Substitutions in a nanobody against toxin HigB-2

Target, toxin HigB-2: MEFIETPTFTCMITALLADDEYLGLQTVLVQDPSCGDVIKNGGGIRKMRYAAQGRGKSGGIRVIYYWIKDEHQIYTLVAYPKARKDTLSDREVAILREFVKEL

Starting nanobody, numbered sequentially along the chain: EVQVVESGGGLVQPGGSLRLSCAASGFSFSTSAYIIGWYRQAPGNQHERVAIIALVDRTKYPDSVKGRFTISRDNAKNTGYLQMNSLKSEDTAVYYCATLVLTPNFRGGYYWGQGTQVTVSS

This is the structural model for those sequences.
């Protein structure tokens, strides 16, 4: 499985998770790339929740990603604290859809 | 505020070359997800995309310009480029740079320049 981070995701995830916690997130995605819910009108982008061990339910993050099954690739697009942002706006979904459309 | 500004247009003879530049400001190519596209519009015609550079340097061109146009970028200069070779009269148009951006603070959208005229005439 190849992980491909956007610069936006890299900036976000390094502020949210320690390196070993990020390895835990990647392990979840390697084991089940379909674990995230498909976002309506997102062109195939998925939303998953992740909480590192030792963090409570309110300490979780959302990860938005795109899985290309035939290429064995996962594009990680954005990440954010659940407490900061409950759901993506239609505008934000449209922007992410345009990014993955060109992959 | 995100802005893009095109430059490098002009008058050139058939078979000549031009290099267009797209200078971006208000975000950094190094810290934001972005796509750069070049579009053209001639009088009486629809808007046509002639080049795109997407995530992981994926490039795409329509058949009308493939092999003649090359899109590139320089992240250190926050600038995209369109190298146009073997120009033909049918390439005469106003050329626009557009950038799709999403920053870590969820600022984003599509930002268009003012356009630069390319005229290919003998």
């Amino acid at each position: 499985m190849e992980f491909i981070e956007t610069p936006t995701f890299t900036c976000m995830i390094t502020a949210l998770l320690a390196d070993d916690e990020y390895l835990g997130l990647q392990t979840v995605l390697v084991q089940d790339p379909s674990c995230g819910d498909v976002i309506k009108n997102g062109g195939g982008i998925r939303k998953m929740r992740y909480a590192a061990q030792g963090r409570g339910k309110s300490g979780g993050i959302r990860v938005i990603y795109y899985w290309i099954k035939d290429e064995h690739q996962i594009y990680t697009l954005v990440a954010y604290p659940k407490a900061r942002k409950d759901t993506l706006s239609d505008r934000e979904v449209a922007i992410l859809r345009e990014f993955v459309k060109e992959l | 505020e995100v802005q893009v500004v095109e430059s490098g247009g002009g008058l050139v003879q058939p078979g000549g070359s031009l290099r267009l530049s797209c200078a971006a400001s208000g975000f950094s190519f190094s810290t934001s997800a972005y796509i750069i596209g070049w579009y053209r519009q001639a009088p009486g015609n629809q808007h046509e995309r002639v080049a795109i550079i997407a995530l992981v340097d994926r490039t795409k061109y329509p058949d009308s310009v493939k092999g003649r146009f090359t899109i590139s970028r320089d992240n250190a200069k926050n600038t995209g480029y369109l190298q146009m070779n073997s120009l033909k009269s049918e390439d005469t148009a106003v050329y626009y740079c557009a950038t799709l951006v999403l920053t870590p603070n969820f600022r984003g959208g599509y930002y268009w320049g003012q356009g630069t005229q390319v005229t290919v005439s003998s």

The structures and binding effects described here, however plausible, were computed rather than measured.

(1) The first mutant carried F106I in CDR3, where the phenylalanine lay against target M12, V78, Y80, K85, L88 and E92. F106I was predicted to be unfavorable for binding, and the starting design remained the incumbent. Isoleucine kept only target V78 and E92 and added L96, probably because it could not span the site filled by the ring.

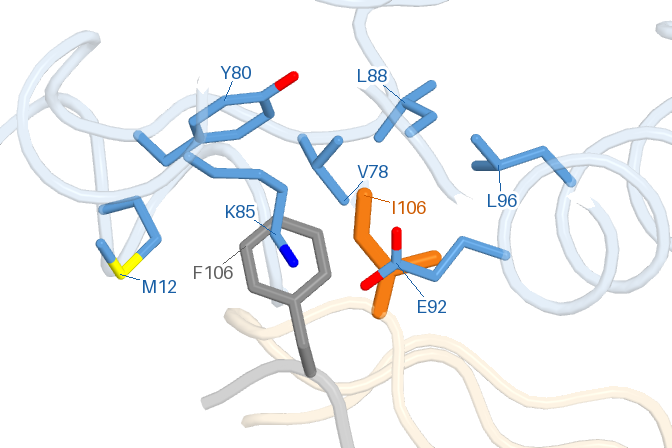
F106I, with the old side chain in gray, the new one in orange and target M12, V78, Y80, K85, L88, E92 and L96 in blue. Dashes in these pictures mark polar contacts in a single prediction; the discussion ignores those that don't recur across predictions.

(2) T103F replaced a CDR3 threonine that grazed target T8 and M12. The substitution was expected to weaken binding and was dropped. Despite its size, phenylalanine engaged those residues no more closely. Binder L102 traded target L96 for V78 and binder Y110 gained a hydrogen bond to target E98, suggesting that the added bulk shifted the loop.

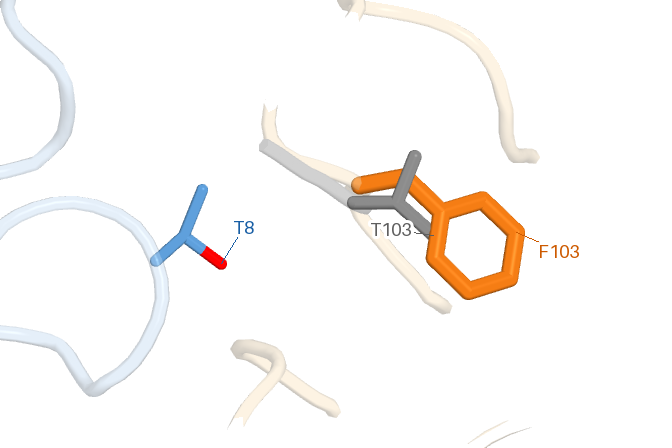
T103F beside target T8.

(3) T103L placed an aliphatic side chain at the same position, near target T8 and M12. For binding to the target, it was predicted to be harmful. Leucine only brushed T8, and binder L102, P104 and F106 lost contact with target I95, C11 and M12, respectively, although L102 gained V78. Threonine may have supported the loop's shape better than either larger hydrophobic residue, and it was retained.

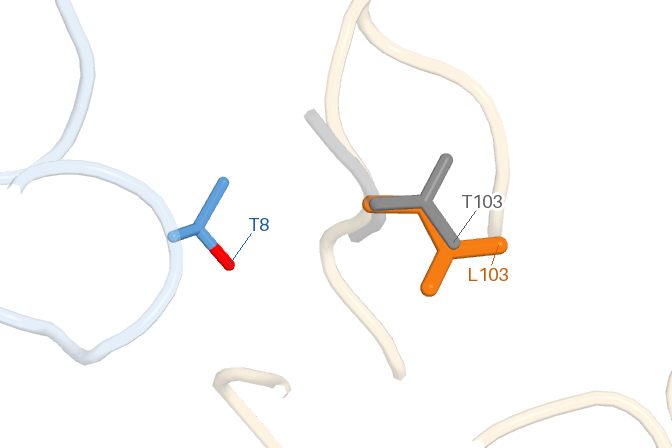
T103L beside target T8.

(4) Y34V replaced a CDR1 tyrosine in marginal contact with target F99. Relative to the incumbent, it made the nanobody a better predicted binder and was carried forward. Valine was equally peripheral to F99, so the contacts did not explain the gain. A small, β-branched residue may have suited the local backbone.

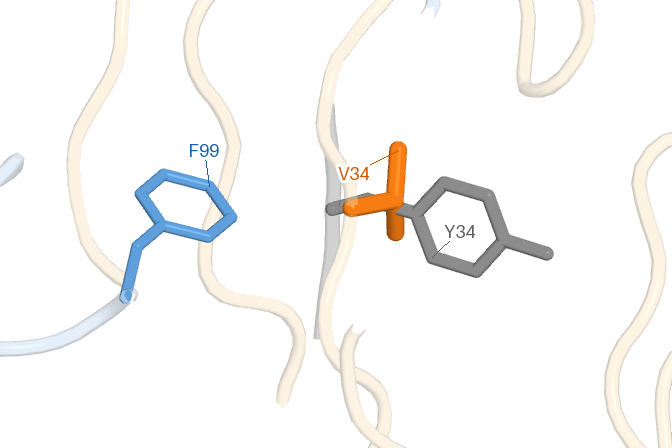
Y34V beside target F99.

(5) S32T added a methyl group to a CDR1 serine that skirted target P7 and T8. It was computed to be roughly neutral for binding and was not adopted. Threonine made the same light contacts, with some gains and losses elsewhere in the interface. The position appeared to accept either small hydroxyl side chain.

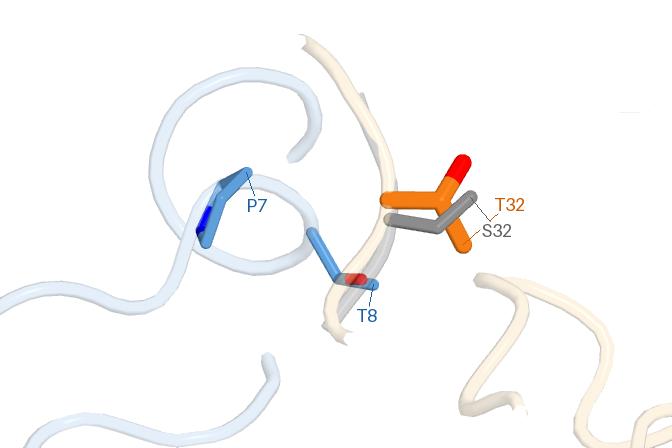
S32T with target P7 and T8.

(6) A33P altered a CDR1 alanine that rested on target T6 and F99 and formed a backbone hydrogen bond to T8. It was expected to weaken binding greatly and was rejected. The mutant could not be placed reliably on the target. Proline lacks an amide hydrogen and restricts the backbone, either of which could have disrupted this close approach.

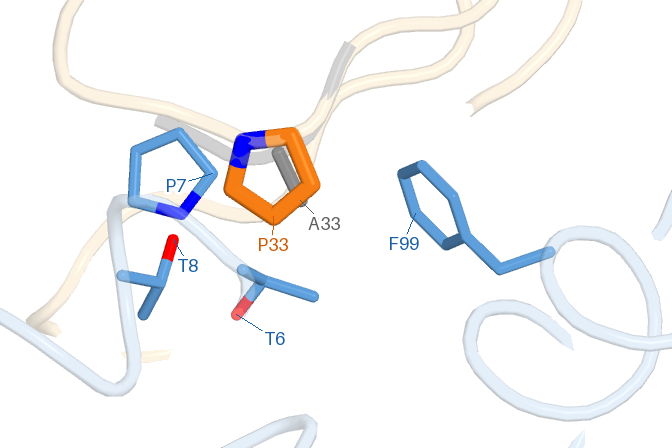
A33P with target T6, P7, T8 and F99.

(7) L102I changed a CDR3 leucine that contacted target I95, L96 and F99 and hydrogen-bonded through its backbone to T8. For binding to the target, the substitution was modelled as harmful, and leucine stayed. Isoleucine preserved all of these interactions, which left the loss unexplained. Branching nearer the backbone may have fitted less comfortably.

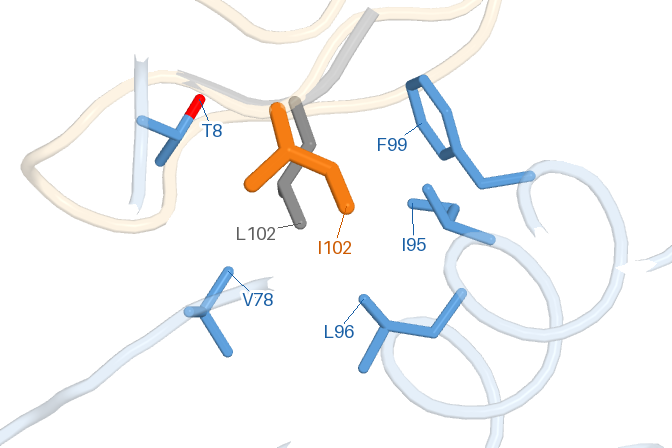
L102I with target T8, V78, I95, L96 and F99.

(8) R58Q replaced a CDR2 arginine that lay against the target's last residue, L103. The mutant was a poorer predicted binder than the incumbent and was set aside. Glutamine made only glancing contact with target E102 and L103. Arginine's reach and positive charge probably suited this acidic end of the target better.

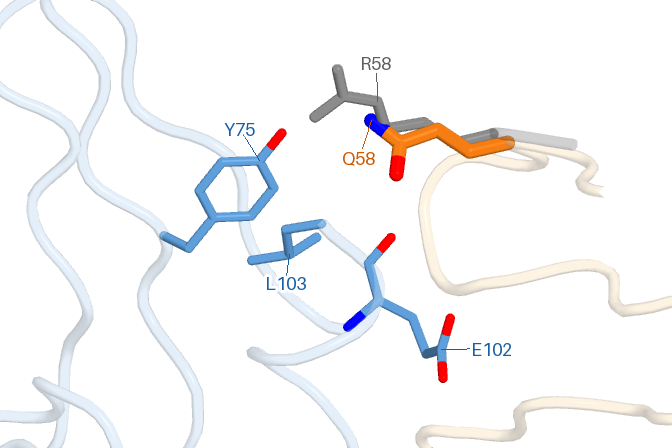
R58Q with target Y75, E102 and L103.

(9) F29H exchanged a CDR1 phenylalanine that scarcely reached target P7. It was predicted to be strongly unfavorable for binding and was discarded. Histidine instead grazed target C11. Binder A33 lost its hold on target T6, T8 and F99, while binder S30 engaged T8 and C11 and binder S32 engaged P7. This rearrangement suggested that phenylalanine had held CDR1 in position.

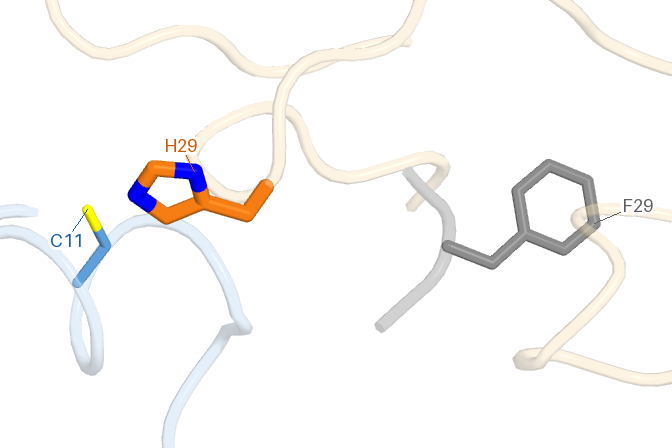
F29H near target C11, with the old binder laid onto the new pose.

(10) I35N put a polar amide in place of a CDR1 isoleucine that contacted target F99. It was expected to improve binding and joined Y34V in the incumbent. Asparagine still met F99, whereas binder L102 no longer did. The contacts offered no clear cause, though a polar group may have been better accommodated near target E98 and E102.

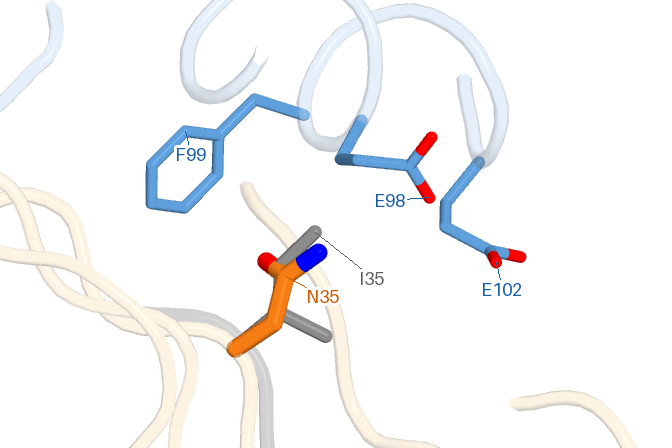
I35N with target E98, F99 and E102.

(11) L100W enlarged a CDR3 leucine seated against target E98 and F99. For binding to the target, it was predicted to be very harmful and was not kept. No dependable bound arrangement emerged. The indole was probably too large for the space against the target's C-terminal helix.

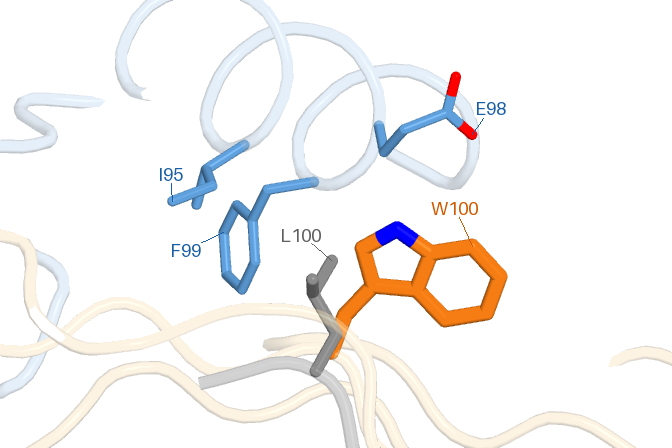
L100W with target I95, E98 and F99.

(12) F106G removed the CDR3 ring that, in the incumbent, contacted target M12, V78, Y80, R84, K85, L88 and E92. It made the nanobody a far poorer predicted binder and was rejected. Glycine retained only a faint contact with E92. Together with the milder loss for isoleucine, this suggested that the site rewarded a side chain large enough to fill it.

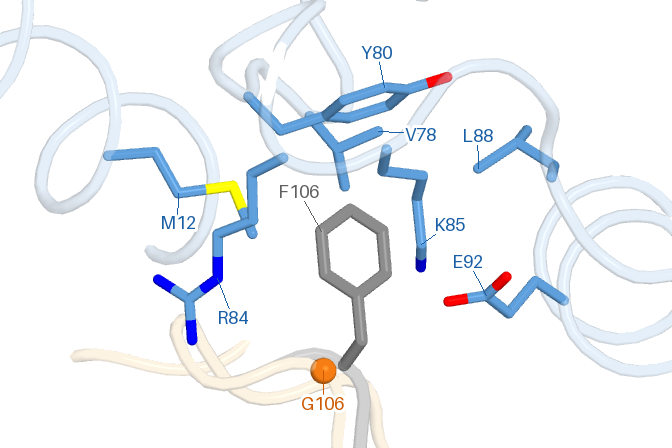
F106G with target M12, V78, Y80, R84, K85, L88 and E92.

(13) I52Y replaced a CDR2 isoleucine that leaned on target E102. It was predicted to be about neutral for binding, and the incumbent stood. Tyrosine maintained that contact, while binder V56 parted from target Y75. The position apparently had room for a ring but drew no benefit from it.

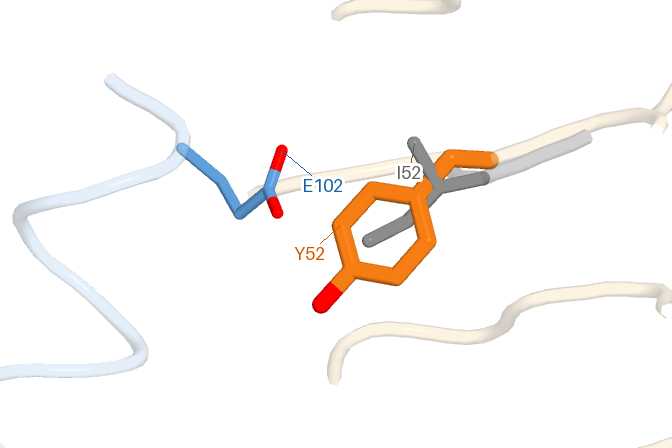
I52Y beside target E102.

(14) L102D introduced a charge at the CDR3 leucine that met target I95 and L96 and bonded through its backbone to T8. It was expected to weaken binding and was dropped. Aspartate kept the hydrogen bond and target I95 but exchanged L96 for F99. Placing a carboxylate against this hydrophobic surface probably carried a desolvation cost.

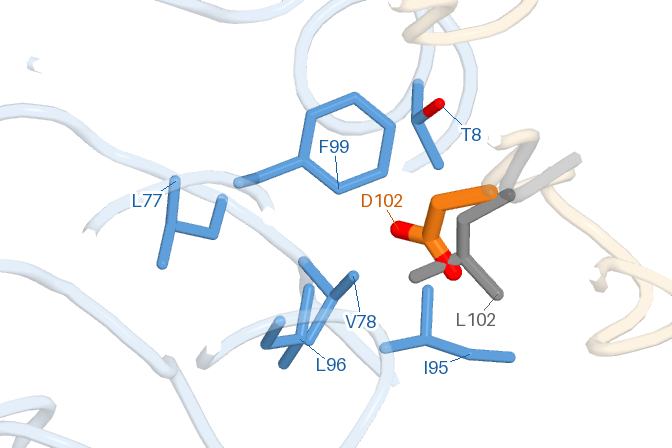
L102D with target T8, L77, V78, I95, L96 and F99.

(15) S32D changed the CDR1 serine at the edge of target P7 and T8. For binding to the target, it was computed to be very harmful, so serine was retained. Aspartate touched the same residues lightly, and binder V56 lost target Y75, which hardly accounted for so large an effect. Because threonine had been tolerated, the negative charge was the likelier cause.

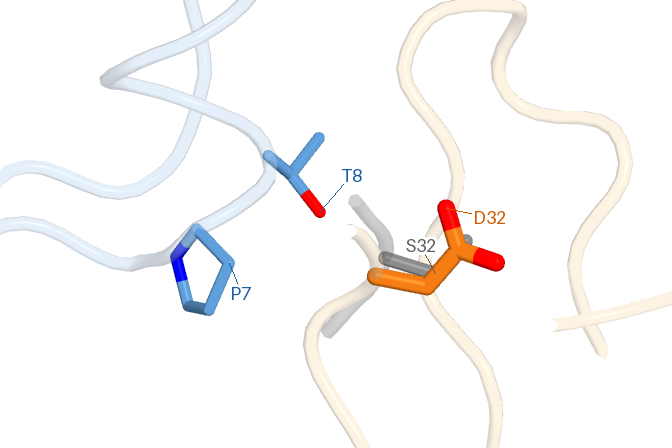
S32D with target P7 and T8.

(16) V56G removed a CDR2 side chain that rested on target Y75. Relative to the incumbent, it produced a better predicted binder and was carried forward. Glycine only skimmed target I4 and Y75, but binder L55 took up the contact with Y75 and binder R58 formed a salt bridge with target E71. Glycine's backbone freedom probably let its neighbors settle into these positions.

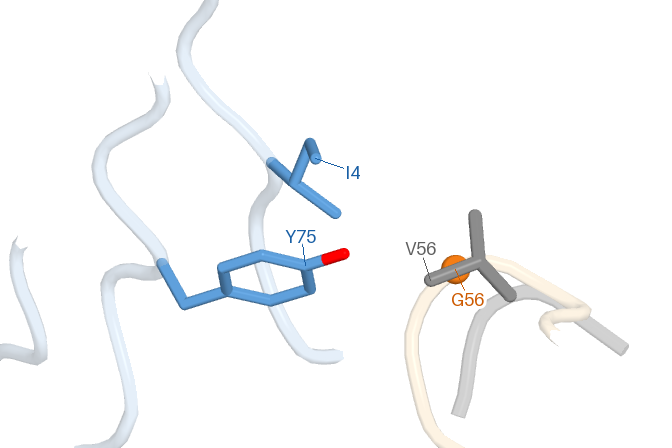
V56G with target I4 and Y75.

(17) G109T added a side chain to a CDR3 glycine in slight contact with target R91 and I95. It was predicted to be strongly unfavorable for binding and was discarded. Threonine gained no firmer contact, and binder P104 lost target M12. The loop may have needed a backbone conformation that a β-branched residue could not readily adopt.

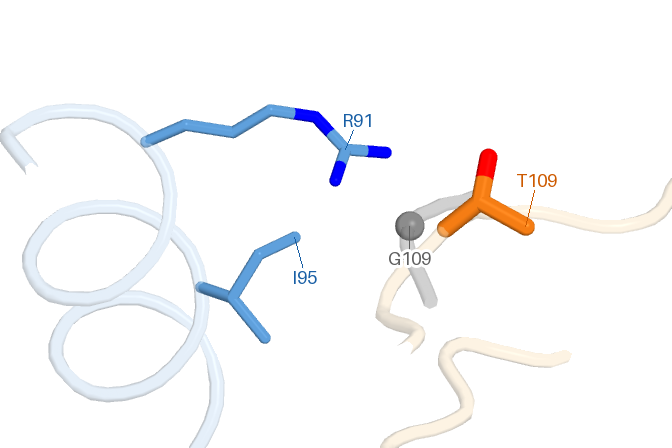
G109T with target R91 and I95.

(18) A33V enlarged the CDR1 alanine that met target T6 and F99 and bonded through its backbone to T8. It was expected to weaken binding and was not adopted. Valine kept these interactions and also pressed against T8, and new backbone hydrogen bonds formed elsewhere. However, binder L102 lost its bond to target T8, and binder P104 lost target C11 and M12. The extra bulk probably displaced CDR3.

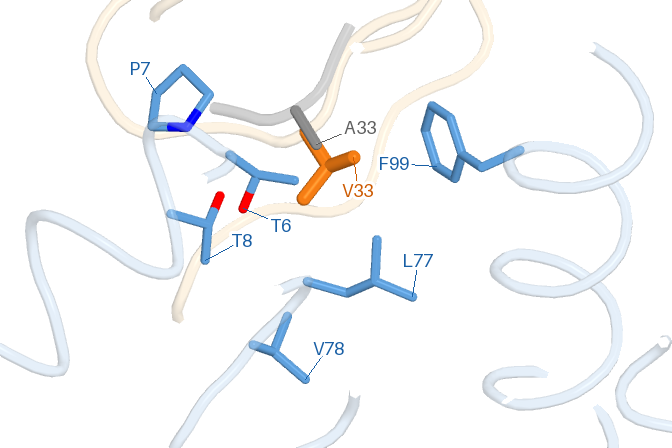
A33V with target T6, P7, T8, L77, V78 and F99.

The best design combined Y34V, I35N and V56G. It was predicted to bind far better than the starting nanobody, and its interface was modelled with confidence.

Final sequence: EVQVVESGGGLVQPGGSLRLSCAASGFSFSTSAVNIGWYRQAPGNQHERVAIIALGDRTKYPDSVKGRFTISRDNAKNTGYLQMNSLKSEDTAVYYCATLVLTPNFRGGYYWGQGTQVTVSS

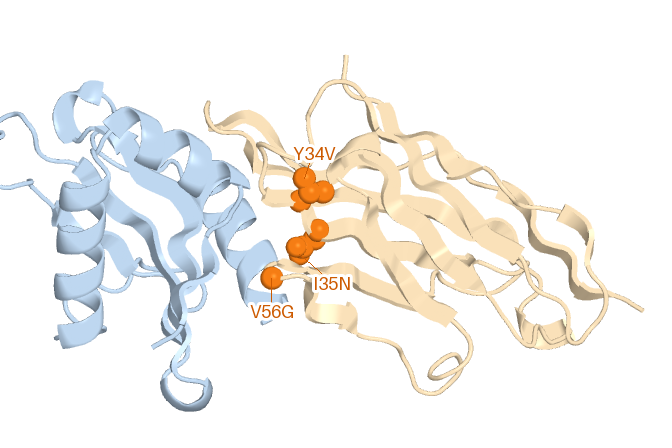
The final complex, with the target in pale blue, the binder in pale orange and the substitutions Y34V, I35N and V56G as orange spheres.

Overall, the predictions favored a closely fitted, hydrophobic CDR3. Binder position 106 called for a large aromatic side chain in the site around target M12, V78, Y80 and L88. Leucines were preferred at binder positions 100 and 102, against the helix bearing target I95, L96 and F99. Binder P104 covered target T8, C11 and M12, and backbone hydrogen bonds joined binder A33 and L102 to target T8 and binder G108 to target R91.

The target's acidic residues were met by basic and polar partners. Binder R49 and K60 paired with target E102, binder R58 with target E71, and binder Y110 with target E98, although only R58 among these was varied. In the binder's supporting positions, the predictions favored phenylalanine at 29, serine or threonine at 32, alanine at 33, valine at 34, asparagine at 35, threonine at 103 and glycine at 56 and 109. They argued against added bulk at 33, 100, 103 and 109, proline at 33, histidine at 29, aspartate at 32 or 102, and any loss of the arginine at 58 or the ring at 106.